# Fitting a nanobody to a DUF6497 family protein

This site on a DUF6497 family protein from Roseovarius posed a problem of mixed chemistry. Its strands and loops placed exposed hydrophobic side chains among acids and arginines, so a binder had to cover greasy surface without stranding charges away from water.

Target sequence: MSFLALPSVAEPVTLPSGGQVDLHEILTESGDDAKVTRLRYVTIGYAPDAAGQDSTLRDATFLCQNRALPILSQPTDGQTIIISLADRAAPFGVMDASVAQIFEVFTVRNDTCIWEAF

Starting nanobody (VHH): QVQLVESGGGLVQAGGSLRLSCAASESIFSNNAMGWFRQAPGPEREFVATIVGAEGRTYYRNSVKGRFTISRDNAKNTVYLQMNNMKPEDTAVYYCAAGGNEVGFKSGQYDYWGQGTQVTVSS

Backbone model:
Amino acid sequence: MSFLALPSVAEPVTLPSGGQVDLHEILTESGDDAKVTRLRYVTIGYAPDAAGQDSTLRDATFLCQNRALPILSQPTDGQTIIISLADRAAPFGVMDASVAQIFEVFTVRNDTCIWEAF
Amino acid sequence: QVQLVESGGGLVQAGGSLRLSCAASESIFSNNAMGWFRQAPGPEREFVATIVGAEGRTYYRNSVKGRFTISRDNAKNTVYLQMNNMKPEDTAVYYCAAGGNEVGFKSGQYDYWGQGTQVTVSS
């Protein structure tokens, strides 16, 4: 697995919707059954919930497939990737109703992000 | 101060159904996650289901998908878990939990907890 080909976290990512996001934080949670990796993005100049669900899903799928999978040192079938987009950086797990945030949950199969239907 | 109270537990035969309710002392639904965990004999509470955000997105542990449904009623500050086609391995104390504004699959990601309600599935 080559790490050197990954884009810098300091540069914004342009999404299929045309929006731009910065990667703010990566969190990894280990459980007995499956690893969960969270890539937490901050949108630049827009609220993520204003983009609509189909546009957000396309953007999150792009991030999972083109940013999250390359970052993982040991991508394995069955692990979970969560992509979140927020209008500002906020601590994980802190209740803050003023943050506009969305997220999508994926399962990894054969180096592919499979969207969870729920 | 948020308080959560579960109800609806009891004894059910395999293949049967049960509906759990979780009443919250105040409205916390808009950007918060609410969910259900369960603890069989053993040290860990295992994730069952969560409902998150204003759109009410739901997520389930794999072993309950298609059998259990989480839902909420904002007017009553209540979250439900409908459990169908129950199996002996569903026997556990079921806990309602609430916390953060992101989807959470681990008990440590939830700040508020109910006292638990026993569910027993006889074979």
């Amino acid at each position: 697995m080559s790490f050197l080909a990954l884009p810098s976290v300091a540069e914004p990512v342009t999404l299929p919707s045309g929006g731009q996001v910065d990667l703010h934080e990566i969190l990894t949670e280990s459980g007995d059954d499956a690893k969960v990796t969270r890539l937490r993005y901050v949108t630049i100049g827009y609220a993520p919930d204003a983009a609509g669900q189909d546009s957000t899903l396309r953007d999150a799928t792009f991030l999972c497939q083109n940013r999250a999978l390359p970052i993982l040192s040991q991508p394995t079938d069955g692990q979970t990737i969560i992509i979140s987009l927020a209008d500002r950086a906020a601590p994980f797990g802190v209740m803050d109703a003023s943050v506009a945030q969305i997220f999508e949950v994926f399962t990894v199969r054969n180096d592919t992000c499979i969207w969870e239907a729920f | 101060q948020v308080q959560l109270v579960e109800s609806g537990g009891g004894l059910v035969q395999a293949g049967g159904s049960l509906r759990l309710s979780c009443a919250a002392s105040e409205s916390i639904f808009s950007n918060n996650a609410m969910g259900w965990f369960r603890q069989a004999p053993g040290p860990e509470r295992e994730f069952v289901a969560t409902i998150v955000g204003a759109e009410g997105r739901t997520y389930y542990r794999n072993s309950v998908k298609g059998r259990f449904t989480i839902s909420r009623d904002n007017a009553k500050n209540t979250v439900y878990l409908q459990m169908n086609n129950m199996k002996p391995e569903d026997t556990a104390v079921y806990y309602c939990a609430a916390g953060g504004n992101e989807v959470g699959f681990k008990s440590g990601q939830y700040d508020y907890w109910g006292q638990g309600t026993q569910v027993t599935v006889s074979s």

All structures and binding effects here were predicted from modelled interfaces, and none was measured. A script chose each step's edits and applied them to the best design so far, which I call the baseline. Numbering runs sequentially along each chain and follows no antibody scheme.

## CDR3 and the target's strand face

Step 1 made E102K and F105L in CDR3. Binder E102 had formed salt bridges with target R38 and R40, while binder F105 had rested on target I82 and V105. If I had to sum up the prediction in a word, it'd be worse, and by a lot. No reliable bound pose emerged. A lysine facing arginines was the likely culprit, though F105L was not tested separately.

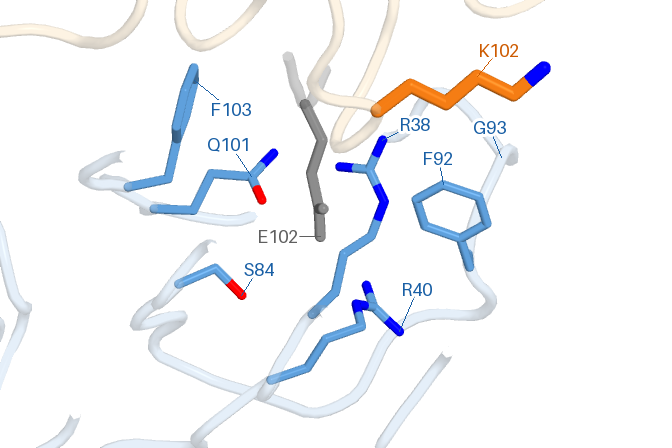
E102K near target R38, R40 and Q101, with the old side chain in gray, the new one in orange and target residues in blue. Throughout, dashed lines are the polar contacts of just the one model drawn; a bond that most other predictions lack is treated as absent in the text.

Step 2 combined E55N in CDR2 with G99F and V103L in CDR3. Binder E55 and G99 had only grazed target Q53 and M95, respectively. Binder V103 had touched target I82 and F103, with its backbone hydrogen-bonded to target R38. Introducing the trio raised predicted affinity greatly, and it became the baseline.

Binder N55 now lay against target I102, binder F99 met target F92, and binder L103 retained the R38 and F103 contacts. Adding aromatic packing and removing an acid near an acidic surface plausibly outweighed the loss of salt bridges to target R38 and E116, but no single edit could take the credit.

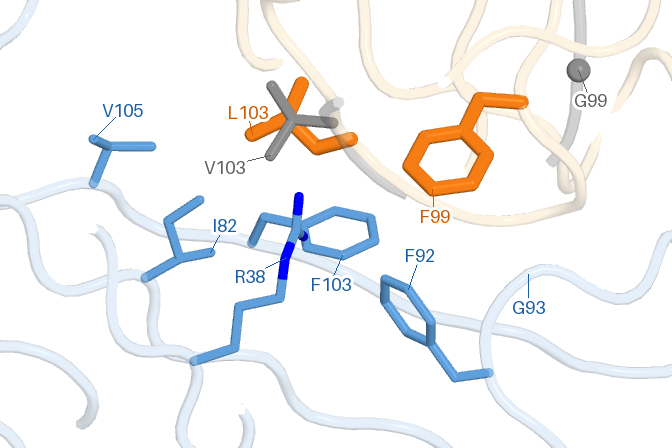
V103L and G99F with target R38, I82, F92 and F103.

Step 3 paired N31S in CDR1 with L103P. Binder N31 had touched target A97 and V99, hydrogen-bonding to the A97 backbone, while binder L103 had engaged target R38 and F103. In silico, the variant's affinity declined relative to the baseline. The serine made no lasting contact, and although the proline kept the leucine's partners, the pose shifted and CDR2 lost contacts with target D49, Q53 and I102. Serine may have been too short, or proline may have constrained the loop awkwardly.

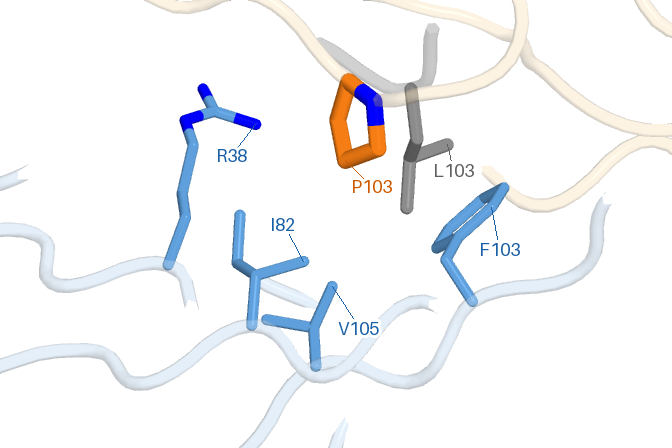
L103P beside target R38, I82 and F103.

Step 4 tried R57G in CDR2 with E102D. Binder R57 had formed a salt bridge with target E104 and touched target Q53 and W115. Binder E102 had paired with target R40 and hydrogen-bonded to target G93 and Q101. In a word, the predicted result was worse, and severely so. The variant had no convincing pose to inspect. Glycine removed the arginine's charge and bulk, and aspartate shortened the acid's reach, so either could have broken an important ion pair.

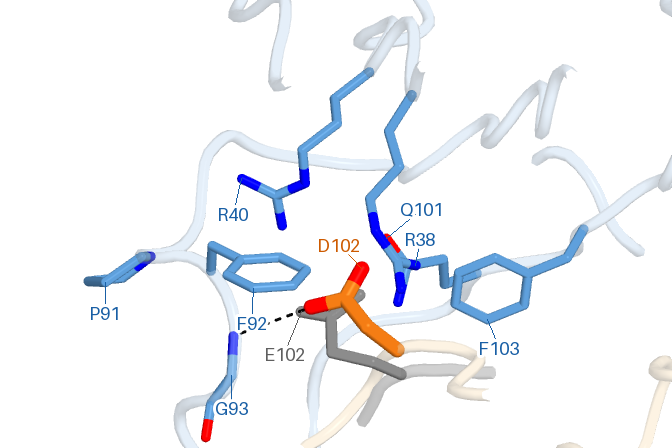
E102D with target R38, R40, G93 and Q101.

## The target's loops and the edges of the sheet

Step 5 made N55W and N101L. Binder N55 had contacted target Q53 and I102, while N101 in CDR3 had hydrogen-bonded to the backbone of target D96. Introducing the pair lowered predicted affinity sharply. The tryptophan spread across target D49, G52, Q53, T56 and I102, and the leucine touched target D96 and V99. However, hydrogen bonds to the target backbone at Q53, G93 and D96 disappeared. My inference was that extra greasy contact could not repay those polar losses.

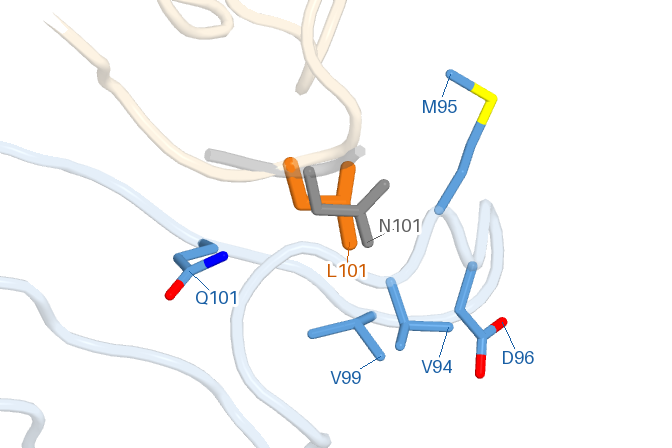
N101L among target V94, D96, V99 and Q101.

Step 6 brought F29S in CDR1 and A54L in CDR2. Binder F29 had lacked a consistent partner, and binder A54 had touched target D49. In silico, affinity improved over the baseline, and both edits were carried forward. The serine settled against target A97. The leucine reached target A100 and formed a backbone-to-backbone hydrogen bond with target Q101, while binder N55 gained a bond to the backbone of target F103. Leucine may have seated CDR2 more snugly along that strand, though the serine's share was unresolved.

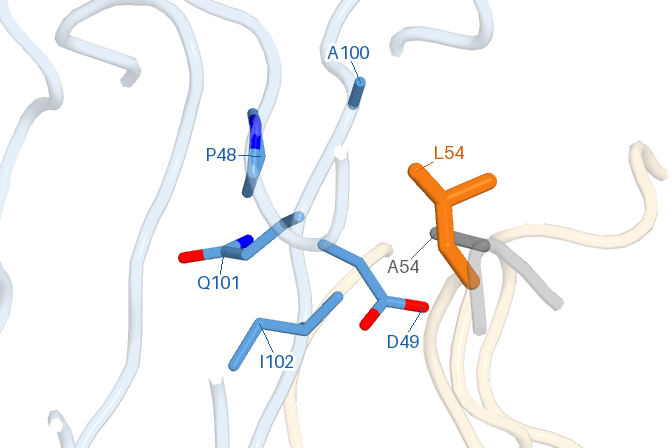
A54L with target D49, A100, Q101 and I102.

Step 7 combined N32F in CDR1 with F105I. Binder N32 had touched target M95, and binder F105 had by then lain against target E29, G31 and V36. My one-word summary of the prediction would be better, and this variant became the baseline. Binder F32 covered target M95, D96 and A97, while binder I105 kept target E29 and V36. Binder Y59 and N62 also picked up target T80 and D33, respectively. Broader coverage of the loop, a more compact residue at 105, or both could have explained the gain.

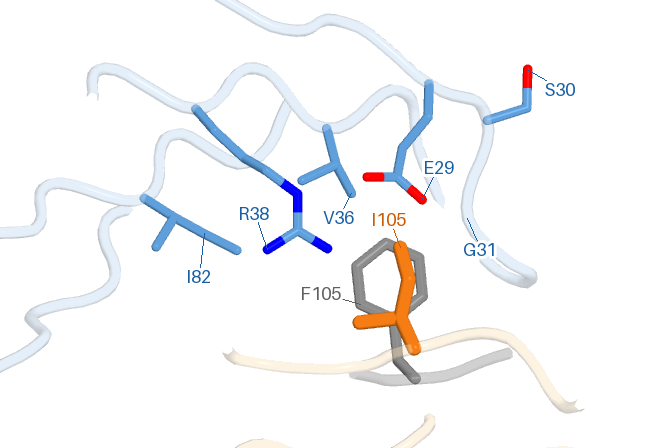
F105I beside target E29, G31 and V36.

## Around the strand carrying target F103

Step 8 made L103H and Q109N in CDR3. Binder L103 had nestled against target I82 and F103, while binder Q109 had hydrogen-bonded to target E29 and touched target F92. Introducing these edits lowered modelled affinity drastically, and no trustworthy pose remained. Histidine may have been too polar for that hydrophobic patch, and asparagine too short to reach the glutamine's partners.

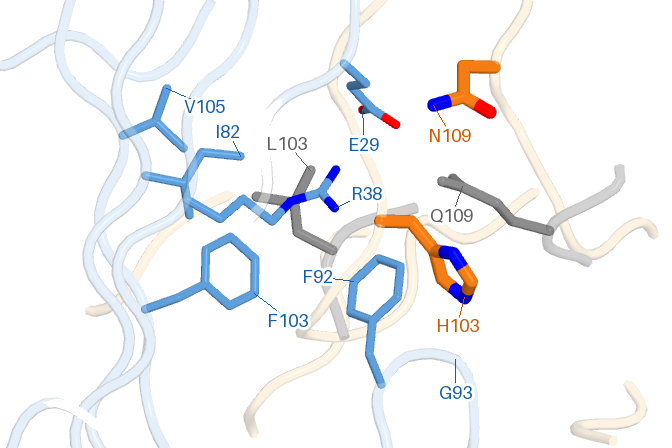
L103H and Q109N with target E29, I82, F92 and F103.

Step 9 put V52F and L54I into CDR2. Binder V52 had sat on target F103, and binder L54 had touched target D49, A100 and I102. Computed affinity fell far below the baseline's. The new phenylalanine contacted target Q101 and F103. The isoleucine kept the backbone bond to target Q101 but packed only against I102, and binder R57 lost contacts with target V105 and E116. Extra bulk at 52 or branching near the backbone at 54 probably disturbed a close fit.

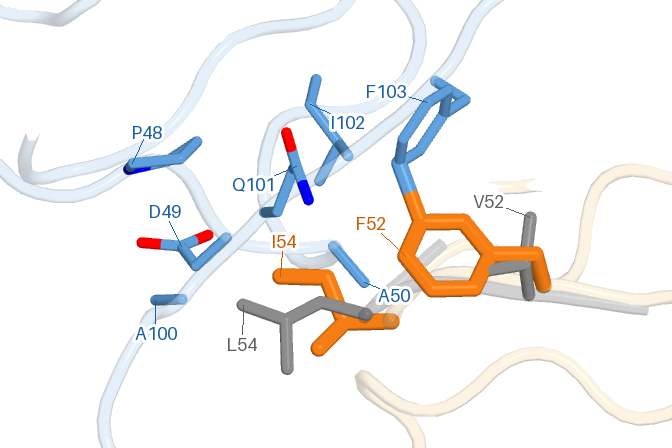
L54I and V52F with target D49, A100, I102 and F103.

Step 10 paired Y59I in CDR2 with N101S. Binder Y59 had rested on target T80 and V105, while binder N101 had hydrogen-bonded to target V94, D96 and Q101. In a word, the prediction was worse, by a wide margin. The isoleucine touched target T80 and I82, but the serine merely brushed target F92 and G93, and binder L54 lost its hold on target A100 and Q101. Together with step 5, this suggested that asparagine supplied a mix of reach and hydrogen bonding that neither replacement matched, although neither was tested alone.

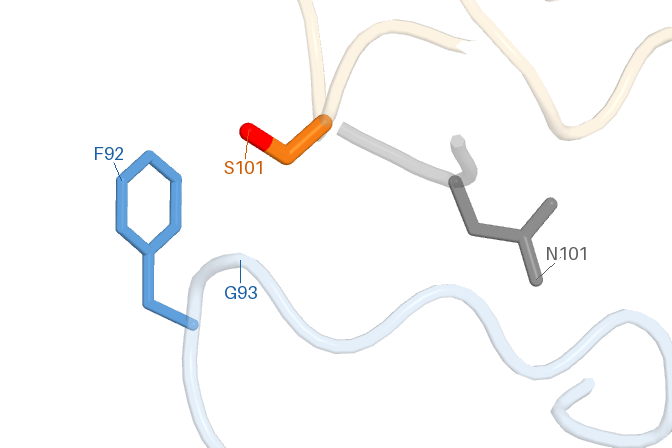
N101S near target F92 and G93, with the old binder laid onto the new pose.

Step 11 tried R57E with Y112H in CDR3. Binder R57 had paired with target E104 and hydrogen-bonded to the backbone of target E116 and F118, while binder Y112 had leaned on target M95. Introducing the edits cut predicted affinity steeply. The histidine still touched M95, and the glutamate still lay across target F103 and V105, but its charge now sat close to target E104. Turning attraction into repulsion was the likeliest cause, consistent with the earlier result when glycine replaced this arginine.

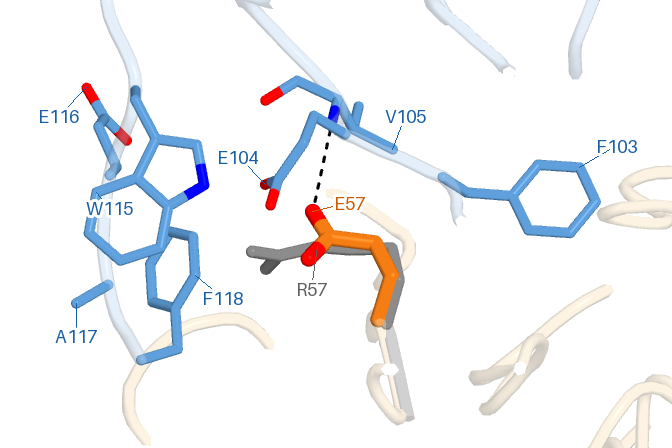
R57E with target F103, E104, V105, E116 and F118.

Step 12 combined S29L, V52Y and T58V. Binder S29 had touched target A97, binder V52 had touched target F103, and binder T58 had hydrogen-bonded to the backbone of target F118. In silico, affinity declined heavily relative to the baseline.

The leucine found no stable partner, and the new valine touched F118 without the hydrogen bond. The tyrosine bonded to the backbone of target Q101, but binder L54 lost its own bond there, and binder F32 came away from target D96 and A97. As in step 9, an aromatic ring at 52 may have crowded its neighbours.

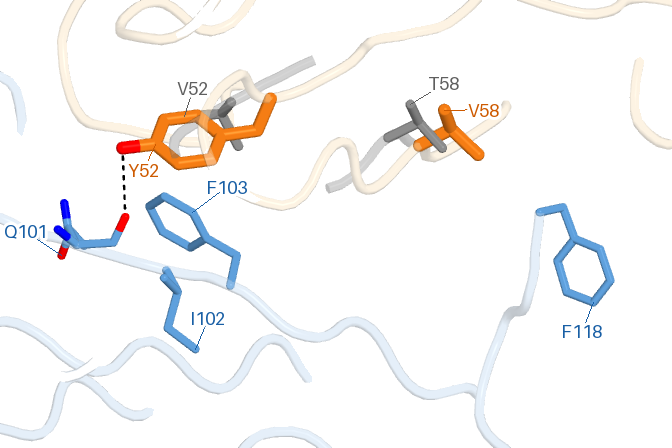
V52Y and T58V with target Q101, F103 and F118.

## The flanks at target E29 and M95

Step 13 made I105F and Q109E. Binder I105 had contacted target E29 and V36, and binder Q109 had hydrogen-bonded to that same E29. The word for this prediction was worse, and markedly so. The phenylalanine touched only V36, the new glutamate sat near the negative charge of E29, and binder K106 lost its bond to the backbone of target S30. Repulsion probably contributed, though undoing part of step 7 may also have mattered.

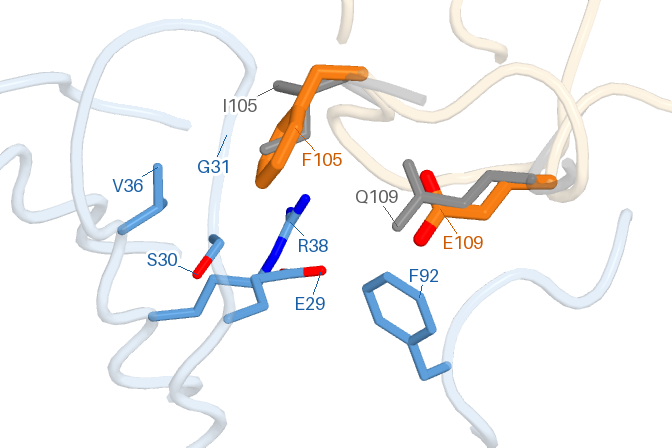
I105F and Q109E with target E29, S30, V36 and F92.

Step 14 paired S29T with D111R in CDR3. Binder S29 had rested on target A97, while binder D111 had only skimmed target G93 and M95. Introducing the pair kept predicted affinity about the same, so the baseline stayed. The threonine made no regular contact, while the arginine lay against M95, and gains elsewhere came with losses. These positions seemed to have some latitude, unless opposing effects had cancelled.

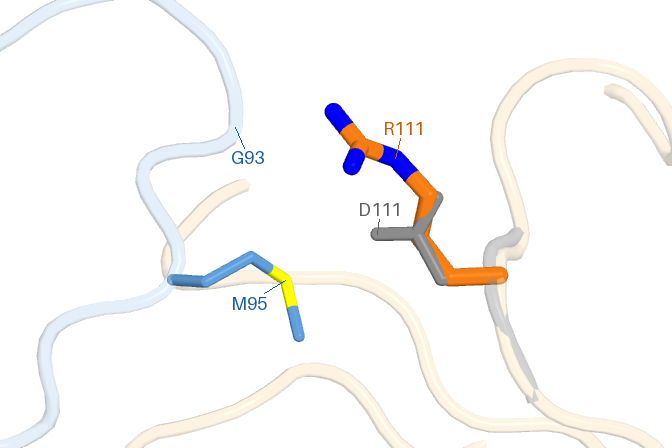
D111R beside target G93 and M95.

Step 15 combined F32N and N55G. Binder F32 had covered target M95 through A97. Binder N55 had touched target I102 and hydrogen-bonded to target E104 and the F103 backbone. Modelled affinity dropped far below the baseline's. The restored asparagine reached only M95, the glycine made just glancing contacts, and binder N101 lost its bond to target D96. The binder had probably loosened its grip on both loop and strand.

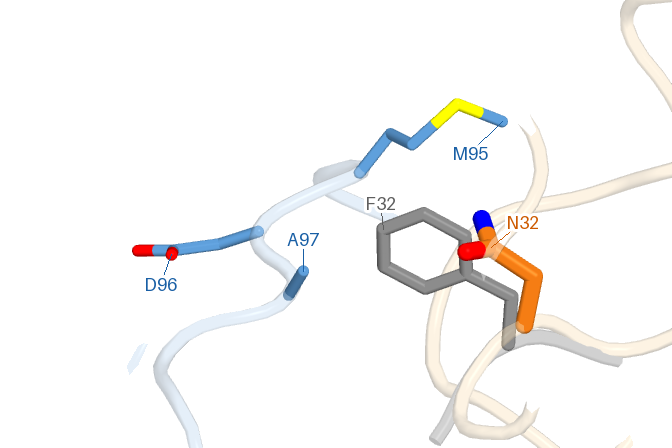
F32N against target M95, D96 and A97.

Step 16 made F32N again, this time with Q109R. Binder F32 had spanned the same loop, and binder Q109 had engaged target E29 and F92. Summed up in a word, the prediction was worse, again by a lot. No dependable pose emerged, so contacts could not explain the result. Arginine might have looked like a natural partner for target E29, but any benefit failed to rescue a variant that also lacked the ring at 32.

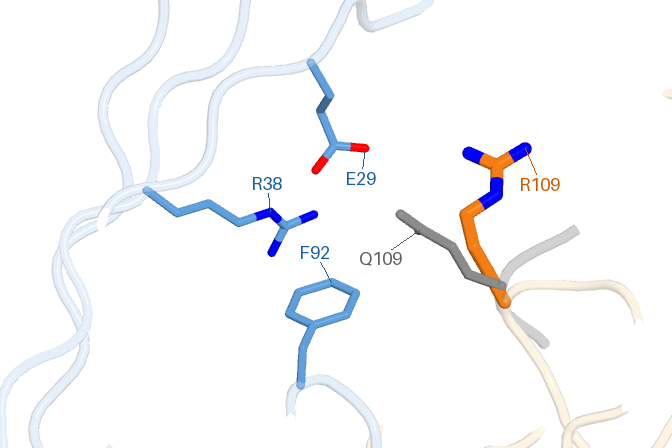
Q109R near target E29, R38 and F92, with the variant laid onto the earlier design's pose.

## The whole interface

The best design was the baseline from step 7, carrying F29S, N32F, A54L, E55N, G99F, V103L and F105I. It was predicted to bind far better than the starting nanobody, and its interface was modelled with confidence.

Final sequence: QVQLVESGGGLVQAGGSLRLSCAASESISSNFAMGWFRQAPGPEREFVATIVGLNGRTYYRNSVKGRFTISRDNAKNTVYLQMNNMKPEDTAVYYCAAFGNELGIKSGQYDYWGQGTQVTVSS

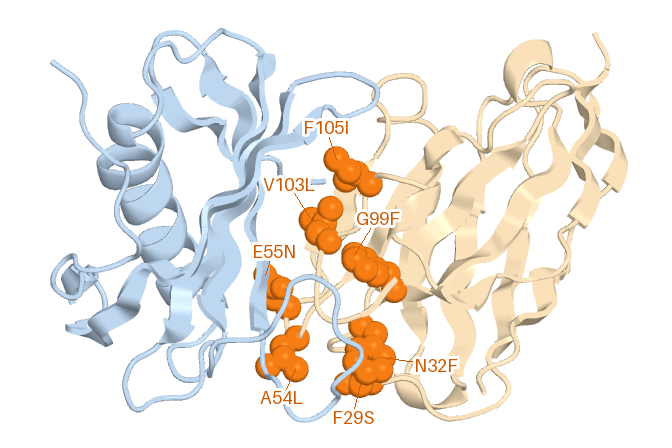
The final complex, with the target in pale blue, the binder in pale orange and side chains that differ from the start as orange spheres.

## What this target wants from a binder

Because edits came in groups, the preferences at individual positions remained inferences. For packing, the predictions favored aromatic rings at binder 32 and 99, against the target loop running from F92 to A97. Along the strands they favored aliphatic side chains: binder V52 and L103 on target F103, binder L54 by target A100 and I102, and binder I105 on target V36.

They also favored matched polar partners, with binder E102 facing target R38 and R40, binder R57 facing target E104, and a neutral Q109 beside target E29. Asparagines at binder 31, 55 and 101 supplied hydrogen bonds to the target's backbone.

The predictions argued against reversing those charges, placing an acid at 109, shortening the polar side chains or swapping them for grease, putting an aromatic ring at 52, or using proline or histidine at 103. Added bulk fared best where it extended packing while preserving the surrounding hydrogen bonds.